The target is dynein light chain roadblock from Plasmodium falciparum: MWVIGILVVNSEGLIIKSTFDQQQSDLHASLLTQLSKKARDVIRELDPQNDINFLRLRSKKHEIMIAPDKDYTLIVVQDPYADKEKS

The starting antibody Fv, numbered sequentially along each chain, is: VH: QVQLQQSAAELARPGASVKMSCKASGYDDLFLAIHWIKQRPGQGLEWIGYIIVSFGISEYNQKFRDKTTLTADKSSSTAYMQLSSLTSEDSAVYYCARLDYKLNYWDYWGQGTLVTVSA VL: QAVVTQESALTTSPGETVTLTCRSSTGAVTERTYANWVQEKPDHLFTGLIGGTFNRAPGVPARFSGSLIGDKAALTITGAQTEDEAIYFCALGYDNLAVFGGGTKLTVL

Predicted starting complex, target first:
């Protein structure tokens, strides 16, 4: 729930809003919009009357929520392990 | 200036449902995360969950998962919370608050909606 | 679910330094716990003071600071003022949830 960063990208790939520095913004926007597009294609191939609602990726360090909308894609990076002490 | 205006107090009977609203105004951002917080009389705060209004994406405290439903209307910048199967334990003031994603604190708070459940 | 514990009440005097603490039942509070401090004044007036354990919200007086002390989150008021009399809640992040402590009533005499 606590946000590490957010990124908003329009339908043309232009970064509208970012809390990351320029290098990280470009990297996140490029990679995550490509992943989102592929995920949408997968869902539509499996069922043409369906569409992706959002994509949630949990890695060792982060959770990334990717929510495409008609005009924008929201990307939120969170720390899902904030309540867990791991040593 | 951001403002969160909550709907009027509710008086309900046990077993009923109520739906309250939180309308955000005075902001210009696609990211609007509205958190809901319960305060019973003489008691502390309980975090219920949040909703990202523009995308309708929500997360719940599991304690409230079967009690609450969070929804939103993007066009009016309004978040809603429905309480179901009301009991006396649901009598409380319910606040909405916006999360500032840069510093992760609740920067604007609604005035609260009082819910009273009585036989 | 985690239990978050705060002192129930503290008394201080104007000009004194007072520290409120916030403990987790599940382990040490760390930078990743993202402690949050909220002030409640009469008539349910809520103000966010500290986010991300350390970061003072804009417009909050510099006398308020957030820190980690040992295994707890802490809110320190350096040079308390009479208007600081309030209830202070901390919130800690757990399993994608926030959990509030019971609140500390601070009296400034």
């Amino acid at each position: 729930m606590w946000v590490i960063g957010i990124l908003v990208v329009n339908s043309e790939g232009l970064i509208i809003k970012s809390t990351f520095d320029q290098q990280q913004s470009d990297l996140h926007a490029s990679l995550l919009t490509q992943l989102s597009k592929k995920a949408r294609d997968v869902i539509r191939e499996l069922d043409p009357q369906n569409d992706i609602n959002f994509l949630r990726l949990r890695s060792k360090k982060h959770e990334i929520m990717i929510a495409p909308d008609k005009d924008y894609t929201l990307i939120v990076v969170q720390d899902p392990y904030a309540d867990k002490e791991k040593s | 200036q951001v403002q969160l205006q909550q709907s009027a107090a509710e008086l309900a009977r046990p077993g009923a449902s109520v739906k309250m609203s939180c309308k955000a105004s005075g902001y210009d951002d696609l990211f609007l995360a509205i958190h809901w917080i319960k305060q019973r009389p003489g008691q502390g705060l309980e975090w219920i969950g949040y909703i990202i209004v523009s995308f309708g994406i929500s997360e719940y405290n599991q304690k409230f998962r079967d009690k609450t439903t969070l929804t939103a209307d993007k066009s009016s910048s309004t978040a809603y919370m429905q309480l179901s199967s009301l009991t006396s334990e649901d009598s409380a003031v319910y606040y909405c608050a916006r999360l500032d994603y840069k510093l992760n604190y609740w920067d604007y708070w609604g005035q609260g909606t009082l819910v009273t459940v009585s036989a | 679910q985690a239990v978050v514990t705060q002192e129930s009440a503290l008394t201080t005097s104007p000009g004194e330094t007072v520290t409120l603490t916030c403990r987790s039942s599940t382990g040490a509070v760390t930078e990743r716990t993202y402690a949050n401090w909220v002030q409640e004044k009469p008539d349910h007036l809520f103000t966010g003071l500290i986010g991300g354990t350390f970061n003072r919200a804009p417009g909050v007086p510099a006398r308020f600071s957030g820190s980690l002390i040992g295994d707890k989150a802490a809110l320190t008021i350096t040079g308390a003022q009479t208007e600081d009399e309030a209830i202070y809640f901390c919130a800690l992040g757990y399993d994608n949830l926030a959990v509030f402590g019971g609140g500390t009533k601070l009296t400034v005499l």

All structures and effects described here come from comparing predicted complexes, and none has been measured.

What happens when heavy-chain Y101R is paired with light-chain G93N? In CDR-H3, Y101 lies against target V3, I6, K17 and T19 and hydrogen-bonds to K17, while G93 in CDR-L3 only grazes target W2, A82 and D83.

Computed binding drops sharply, and the starting design remains the running best. The model cannot place this variant reliably, so its contacts are unknown. Arginine may be a poor fit beside hydrophobic residues and a lysine, but either mutation could be responsible.

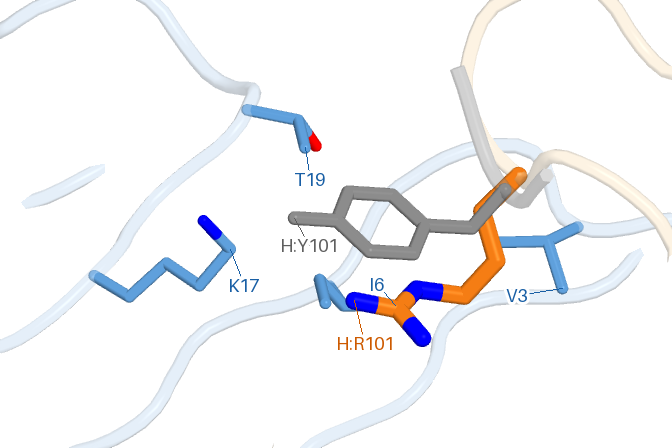
Heavy-chain Y101R is laid onto the earlier pose near target V3, I6, K17 and T19, with the old side chain gray, the new one orange and the target blue. Dashes in these pictures mark polar contacts in a single prediction; a bond that most other predictions lack is treated as absent in the text.

What does heavy-chain G56S do at a CDR-H2 position that has no consistent contact with the target?

Computed binding stays about level, and the glycine is kept. Serine does not engage the target either, which probably explains the indifference, although a few contacts with target M1 and K17 disappear elsewhere.

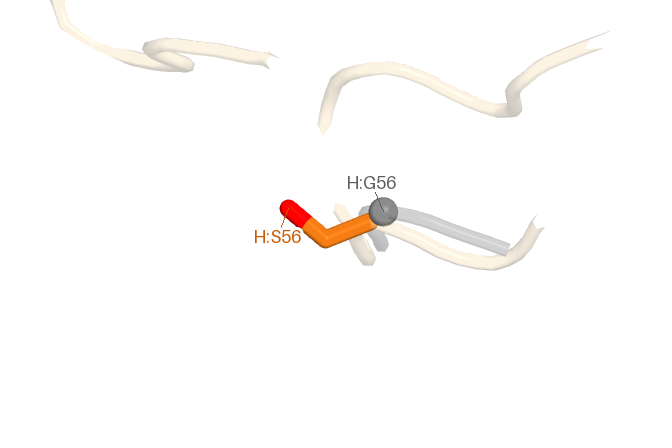
Heavy-chain G56S is shown with no target residue close enough to draw.

How does heavy-chain I57L fare, where the CDR-H2 isoleucine rests on target F54 and M65?

The calculation has no real preference, so the running best is unchanged. Leucine covers the same residues, and this hydrophobic patch seems to accept either shape. Elsewhere, the hydrogen bond from heavy-chain Y50 to target Q78 is lost without a clear net cost.

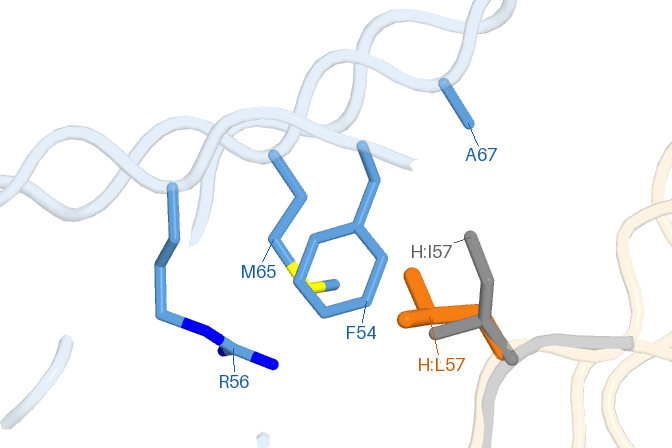
Heavy-chain I57L is shown with target F54, R56, M65 and A67.

What comes of heavy-chain F31L/Y50F? F31 in CDR-H1 sits on target I6 and L74, and Y50 in CDR-H2 touches target M1 and hydrogen-bonds to Q78.

The pair is strongly disfavored by the calculation and is dropped. No dependable binding pose emerges. Phenylalanine lacks the hydroxyl that bonds to Q78, and leucine reshapes a hydrophobic contact, but their effects cannot be separated.

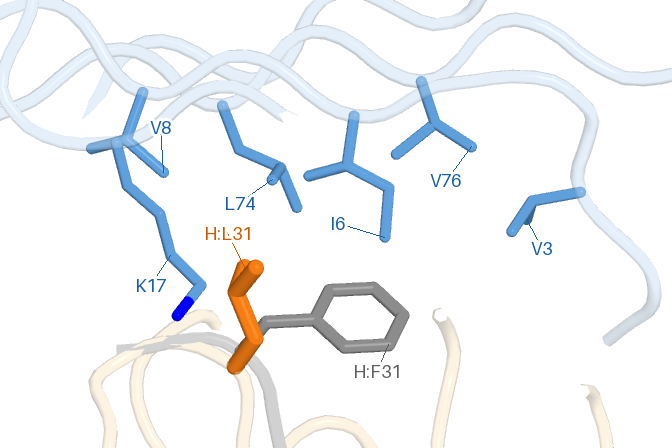
Heavy-chain F31L is shown with target V3, I6, V8, K17, L74 and V76.

And heavy-chain F31V by itself, replacing that same ring on target I6 and L74?

Computed binding goes up, and this design becomes the running best. Valine keeps I6 and gives up L74, while light-chain A98 gains a contact with target W2. A compact side chain may let the antibody settle more comfortably against the target's strands, since the gain does not come from more contact at position 31.

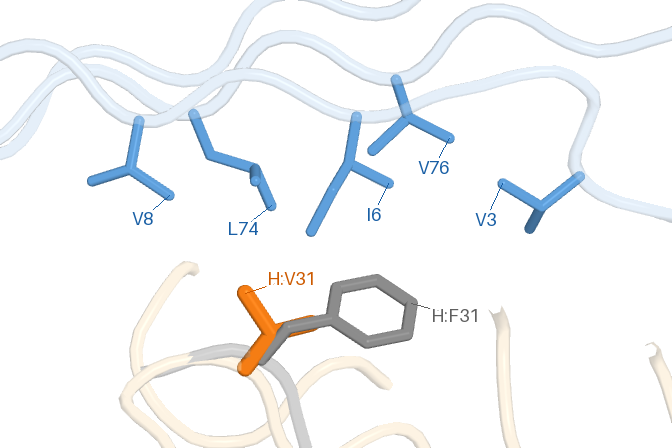
Heavy-chain F31V is shown with target V3, I6, V8, L74 and V76.

What is the effect of heavy-chain L30F next door, where the leucine leans on target Y72?

The modelled interface deteriorates, so L30 stays. Phenylalanine retains Y72 and also reaches target V8 and I16, so the contacts alone do not explain the loss. The rigid ring may be awkward to accommodate, and touching more residues need not mean fitting better.

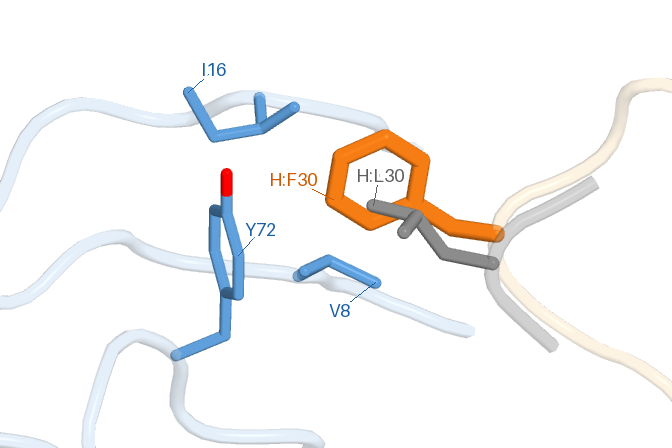
Heavy-chain L30F is shown with target V8, I16 and Y72.

How does heavy-chain I57L behave alongside light-chain F54S? I57 now touches target F54, M65 and A67, whereas the light chain's own F54, in CDR-L2, has no lasting target contact.

This design is favored by the calculation, and both mutations enter the running best. L57 holds target F54 and M65 but leaves A67, and light-chain S54 stays clear of the target. The contacts offer no explanation for the gain. I57L alone was neutral before F31V was adopted, so the benefit could come from the serine, the combination or the changed background.

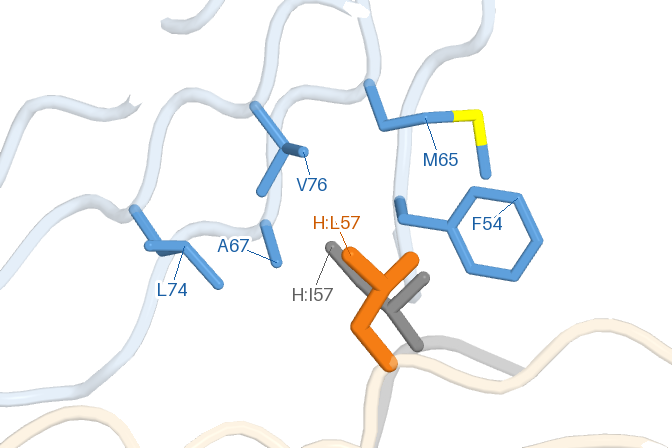
Heavy-chain I57L is shown with target F54, M65, A67, L74 and V76.

What follows from heavy-chain L99F, at a CDR-H3 leucine that contacts target W2?

The modelled interface improves, and F99 is carried forward. The ring touches both M1 and W2, probably filling the space around the start of the target chain more fully. Its neighbors rearrange: heavy-chain H35 gains M1, heavy-chain W106 shifts from W2 to M1, and light-chain N36 loses W2. Light-chain T26 also forms a hydrogen bond to target D83.

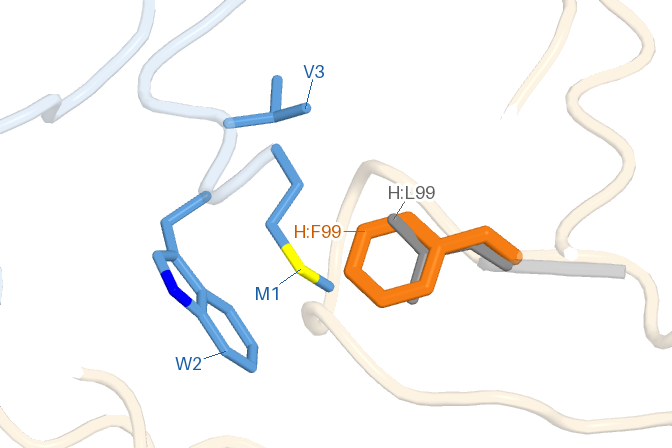
Heavy-chain L99F is shown with target M1, W2 and V3.

What about light-chain Y34I/D95N? Y34 in CDR-L1 lies against target W2, D79 and A82 and hydrogen-bonds to D79. D95 in CDR-L3 makes a salt bridge to target K84 and a backbone hydrogen bond with A82.

Computed binding goes down steeply, and neither mutation is kept. I34 touches W2 and bonds to it through the backbone but loses D79 and A82, while N95 merely brushes P80. Removing a hydroxyl and a negative charge together likely loosens the hold on this polar target loop, though each mutation's share is unknown.

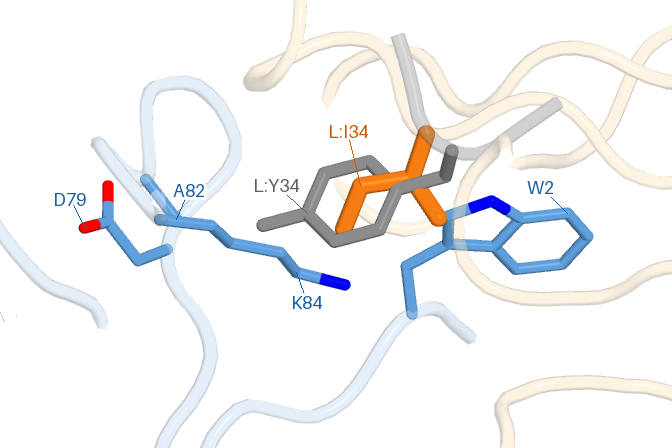
Light-chain Y34I is shown with target W2, D79, A82 and K84.

What if heavy-chain V31F/L57I restores the starting residues at both positions? At present V31 touches target I6, and L57 touches target F54 and M65.

The calculation disfavors this by a wide margin, so V31 and L57 remain. F31 regains L74, I57 exchanges M65 for A67, and heavy-chain E59 loses its hydrogen bond to target Q78. The result agrees with the earlier preference for valine at 31, but this design cannot assign the loss to one position.

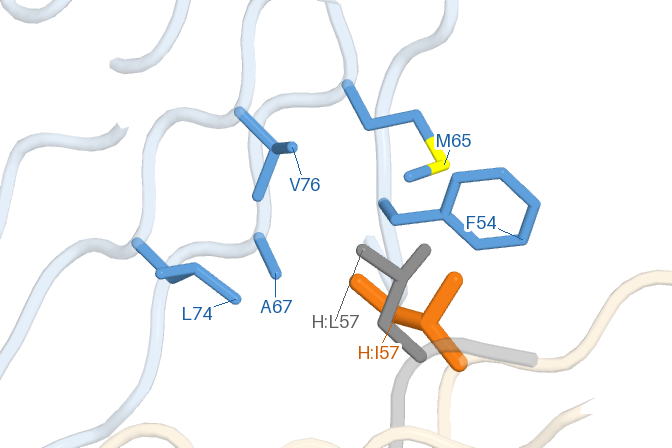
Heavy-chain L57I is shown with target F54, M65, A67, L74 and V76.

How does the interface respond to heavy-chain Y101N/W106A? Within CDR-H3, Y101 spans target V3, I6 and T19, and W106 rests on target M1.

It deteriorates severely in the model, and the running best stands. N101 reaches only I6, A106 has no consistent contact, and heavy-chain N104 loses its packing and hydrogen bond with target V3. Shrinking both aromatic residues probably leaves this hydrophobic area poorly covered.

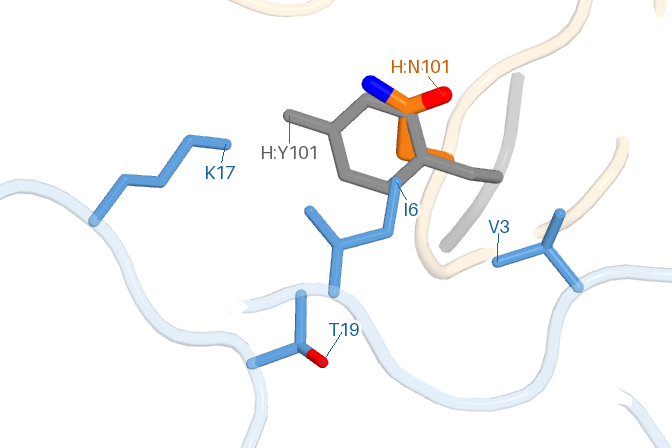
Heavy-chain Y101N is shown with target V3, I6, K17 and T19.

Where does heavy-chain L57Q lead, given that the leucine covers target F54 and M65?

Computed binding goes down, and leucine is retained. Glutamine keeps M65 but loses F54, and nearby heavy-chain E59 no longer bonds to target Q78. A polar amide is probably a poorer partner for this greasy patch than either leucine or isoleucine.

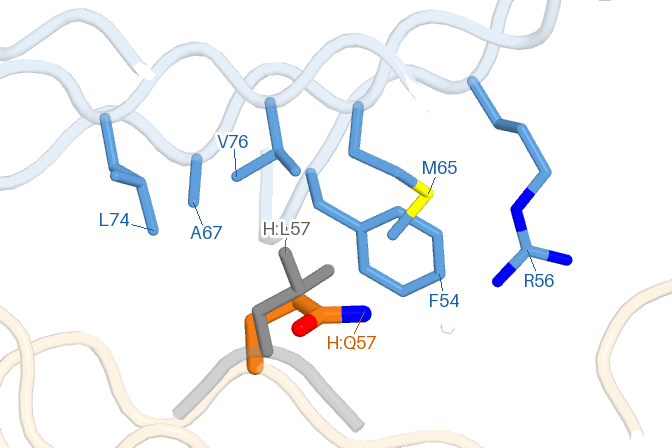
Heavy-chain L57Q is shown with target F54, R56, M65, A67, L74 and V76.

What does the calculation make of light-chain Y94F, where the CDR-L3 tyrosine lies against target D83?

It finds little difference, and the running best keeps Y94. Phenylalanine makes the same contact with D83, suggesting that the ring is sufficient here and the hydroxyl adds little.

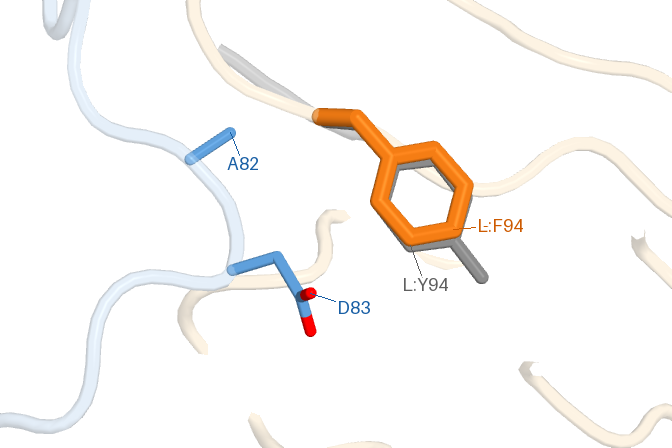
Light-chain Y94F is shown with target A82 and D83.

What results from heavy-chain Y101W with light-chain L92S? Y101 contacts target V3, I6 and T19, while L92 in CDR-L3 just skims target W2.

The design is heavily disfavored by the calculation and is set aside. Tryptophan keeps V3 and I6 but loses T19, and S92 still only skims W2. Heavy-chain Y50 and E59 both lose their hydrogen bonds to target Q78. The larger ring may shift the docking, or the serine may weaken the loop's internal support.

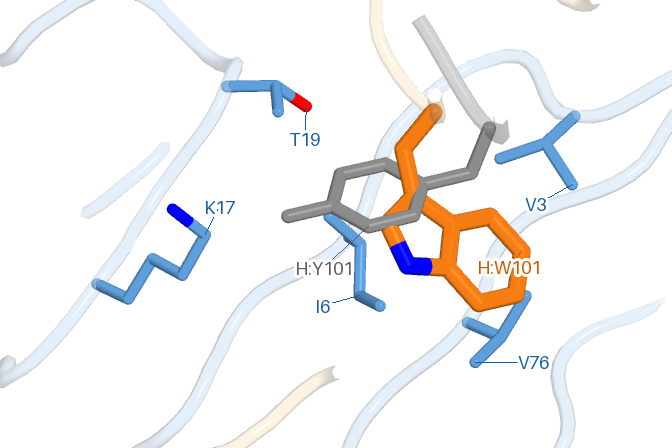
Heavy-chain Y101W is shown with target V3, I6, K17, T19 and V76.

And heavy-chain Y101F alone, which removes only the hydroxyl from the ring on target V3, I6 and T19?

The modelled interface deteriorates, so tyrosine stays. F101 keeps V3 and I6 but loses T19, as asparagine and tryptophan did, and light-chain Y94 comes away from target D83. Tyrosine's polar tip probably helps it reach the threonine at the edge of this hydrophobic surface, even though no hydrogen bond to T19 is predicted.

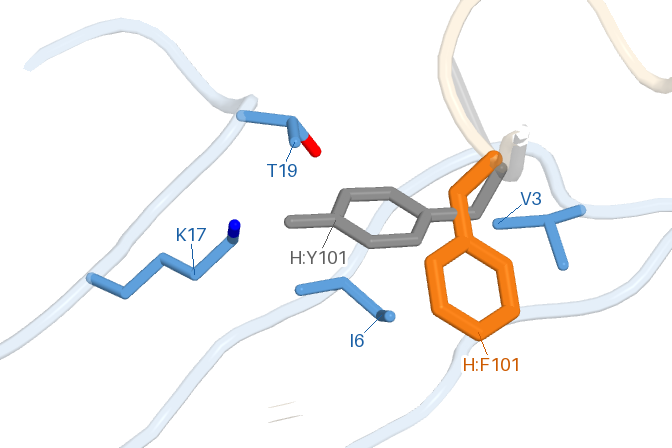
Heavy-chain Y101F is shown with target V3, I6, K17 and T19.

What happens with heavy-chain F99L and light-chain G93N together? F99 sits on target M1 and W2, and G93 lies at the fringe of target W2, A82 and D83.

Computed binding falls a long way, and both mutations are discarded. L99 touches only W2. N93 contacts W2 and hydrogen-bonds to the backbone of target D79, but light-chain T26 and R32 lose their bonds to D83, and light-chain Y34 leaves A82. Undoing the favorable L99F probably contributes, and a side chain at 93 may crowd the target loop, although G93N is never tested alone.

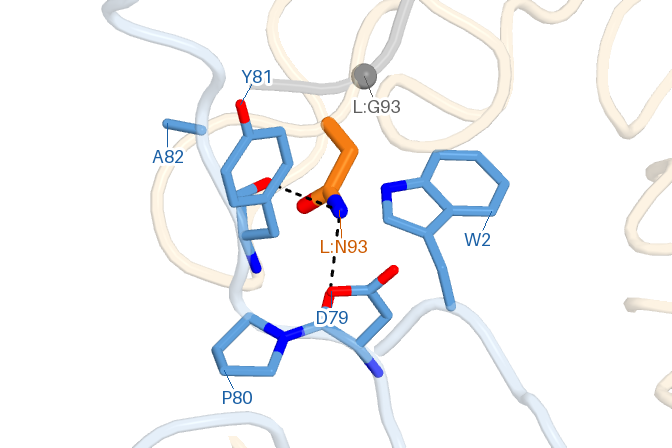
Light-chain G93N is shown with target W2, D79, P80, Y81 and A82.

The best design overall carries heavy-chain F31V/I57L/L99F and light-chain F54S. Its interface is confidently modelled, and its predicted binding is far above that of the starting design: VH: QVQLQQSAAELARPGASVKMSCKASGYDDLVLAIHWIKQRPGQGLEWIGYIIVSFGLSEYNQKFRDKTTLTADKSSSTAYMQLSSLTSEDSAVYYCARFDYKLNYWDYWGQGTLVTVSA VL: QAVVTQESALTTSPGETVTLTCRSSTGAVTERTYANWVQEKPDHLFTGLIGGTSNRAPGVPARFSGSLIGDKAALTITGAQTEDEAIYFCALGYDNLAVFGGGTKLTVL

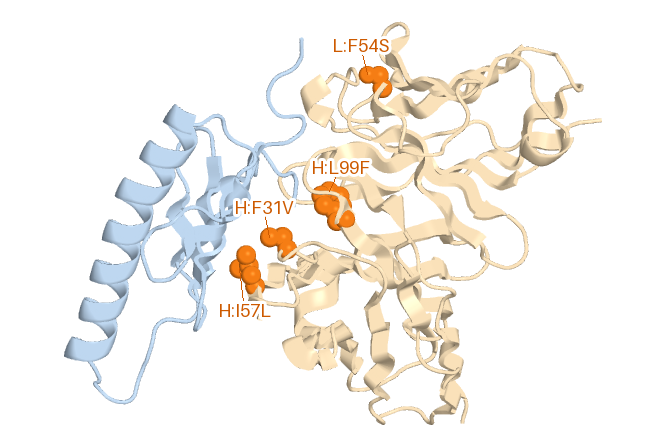
The final complex shows the target in pale blue, the antibody in pale orange and the side chains that differ from the start as orange spheres.

So what does this target want from a binder? The predictions favor an aromatic enclosure around target M1, W2 and V3, built from heavy-chain W47, Y50, F99 and W106 and light-chain Y34, with heavy-chain N104 bonding to the V3 backbone. Heavy-chain 99 does better with phenylalanine than leucine, and 101 with tyrosine, which spans V3, I6 and T19.

Along the target's strands and nearby F54, they favor modest aliphatic side chains at heavy-chain 30, 31 and 57: leucine on V8 and Y72, valine on I6, and leucine on F54 and M65. Heavy-chain I52 and F55 cover L74.

Around the rim, the best model pairs heavy-chain D29, E59 and K74 with target K17, R56 and D69, and light-chain R32 and D95 with target D79 and K84. Hydrogen bonds to target Q78, D79 and D83 complete it, though these polar contacts are not tested in isolation.

The predictions argue against phenylalanine at heavy-chain 30 or 31, glutamine at 57 and replacing Y101. On evidence from paired mutations only, they also discourage changing heavy-chain Y50 or W106, or light-chain Y34, L92, G93 or D95. Serine at heavy-chain 56 and phenylalanine at light-chain 94 appear tolerated but offer no computed gain.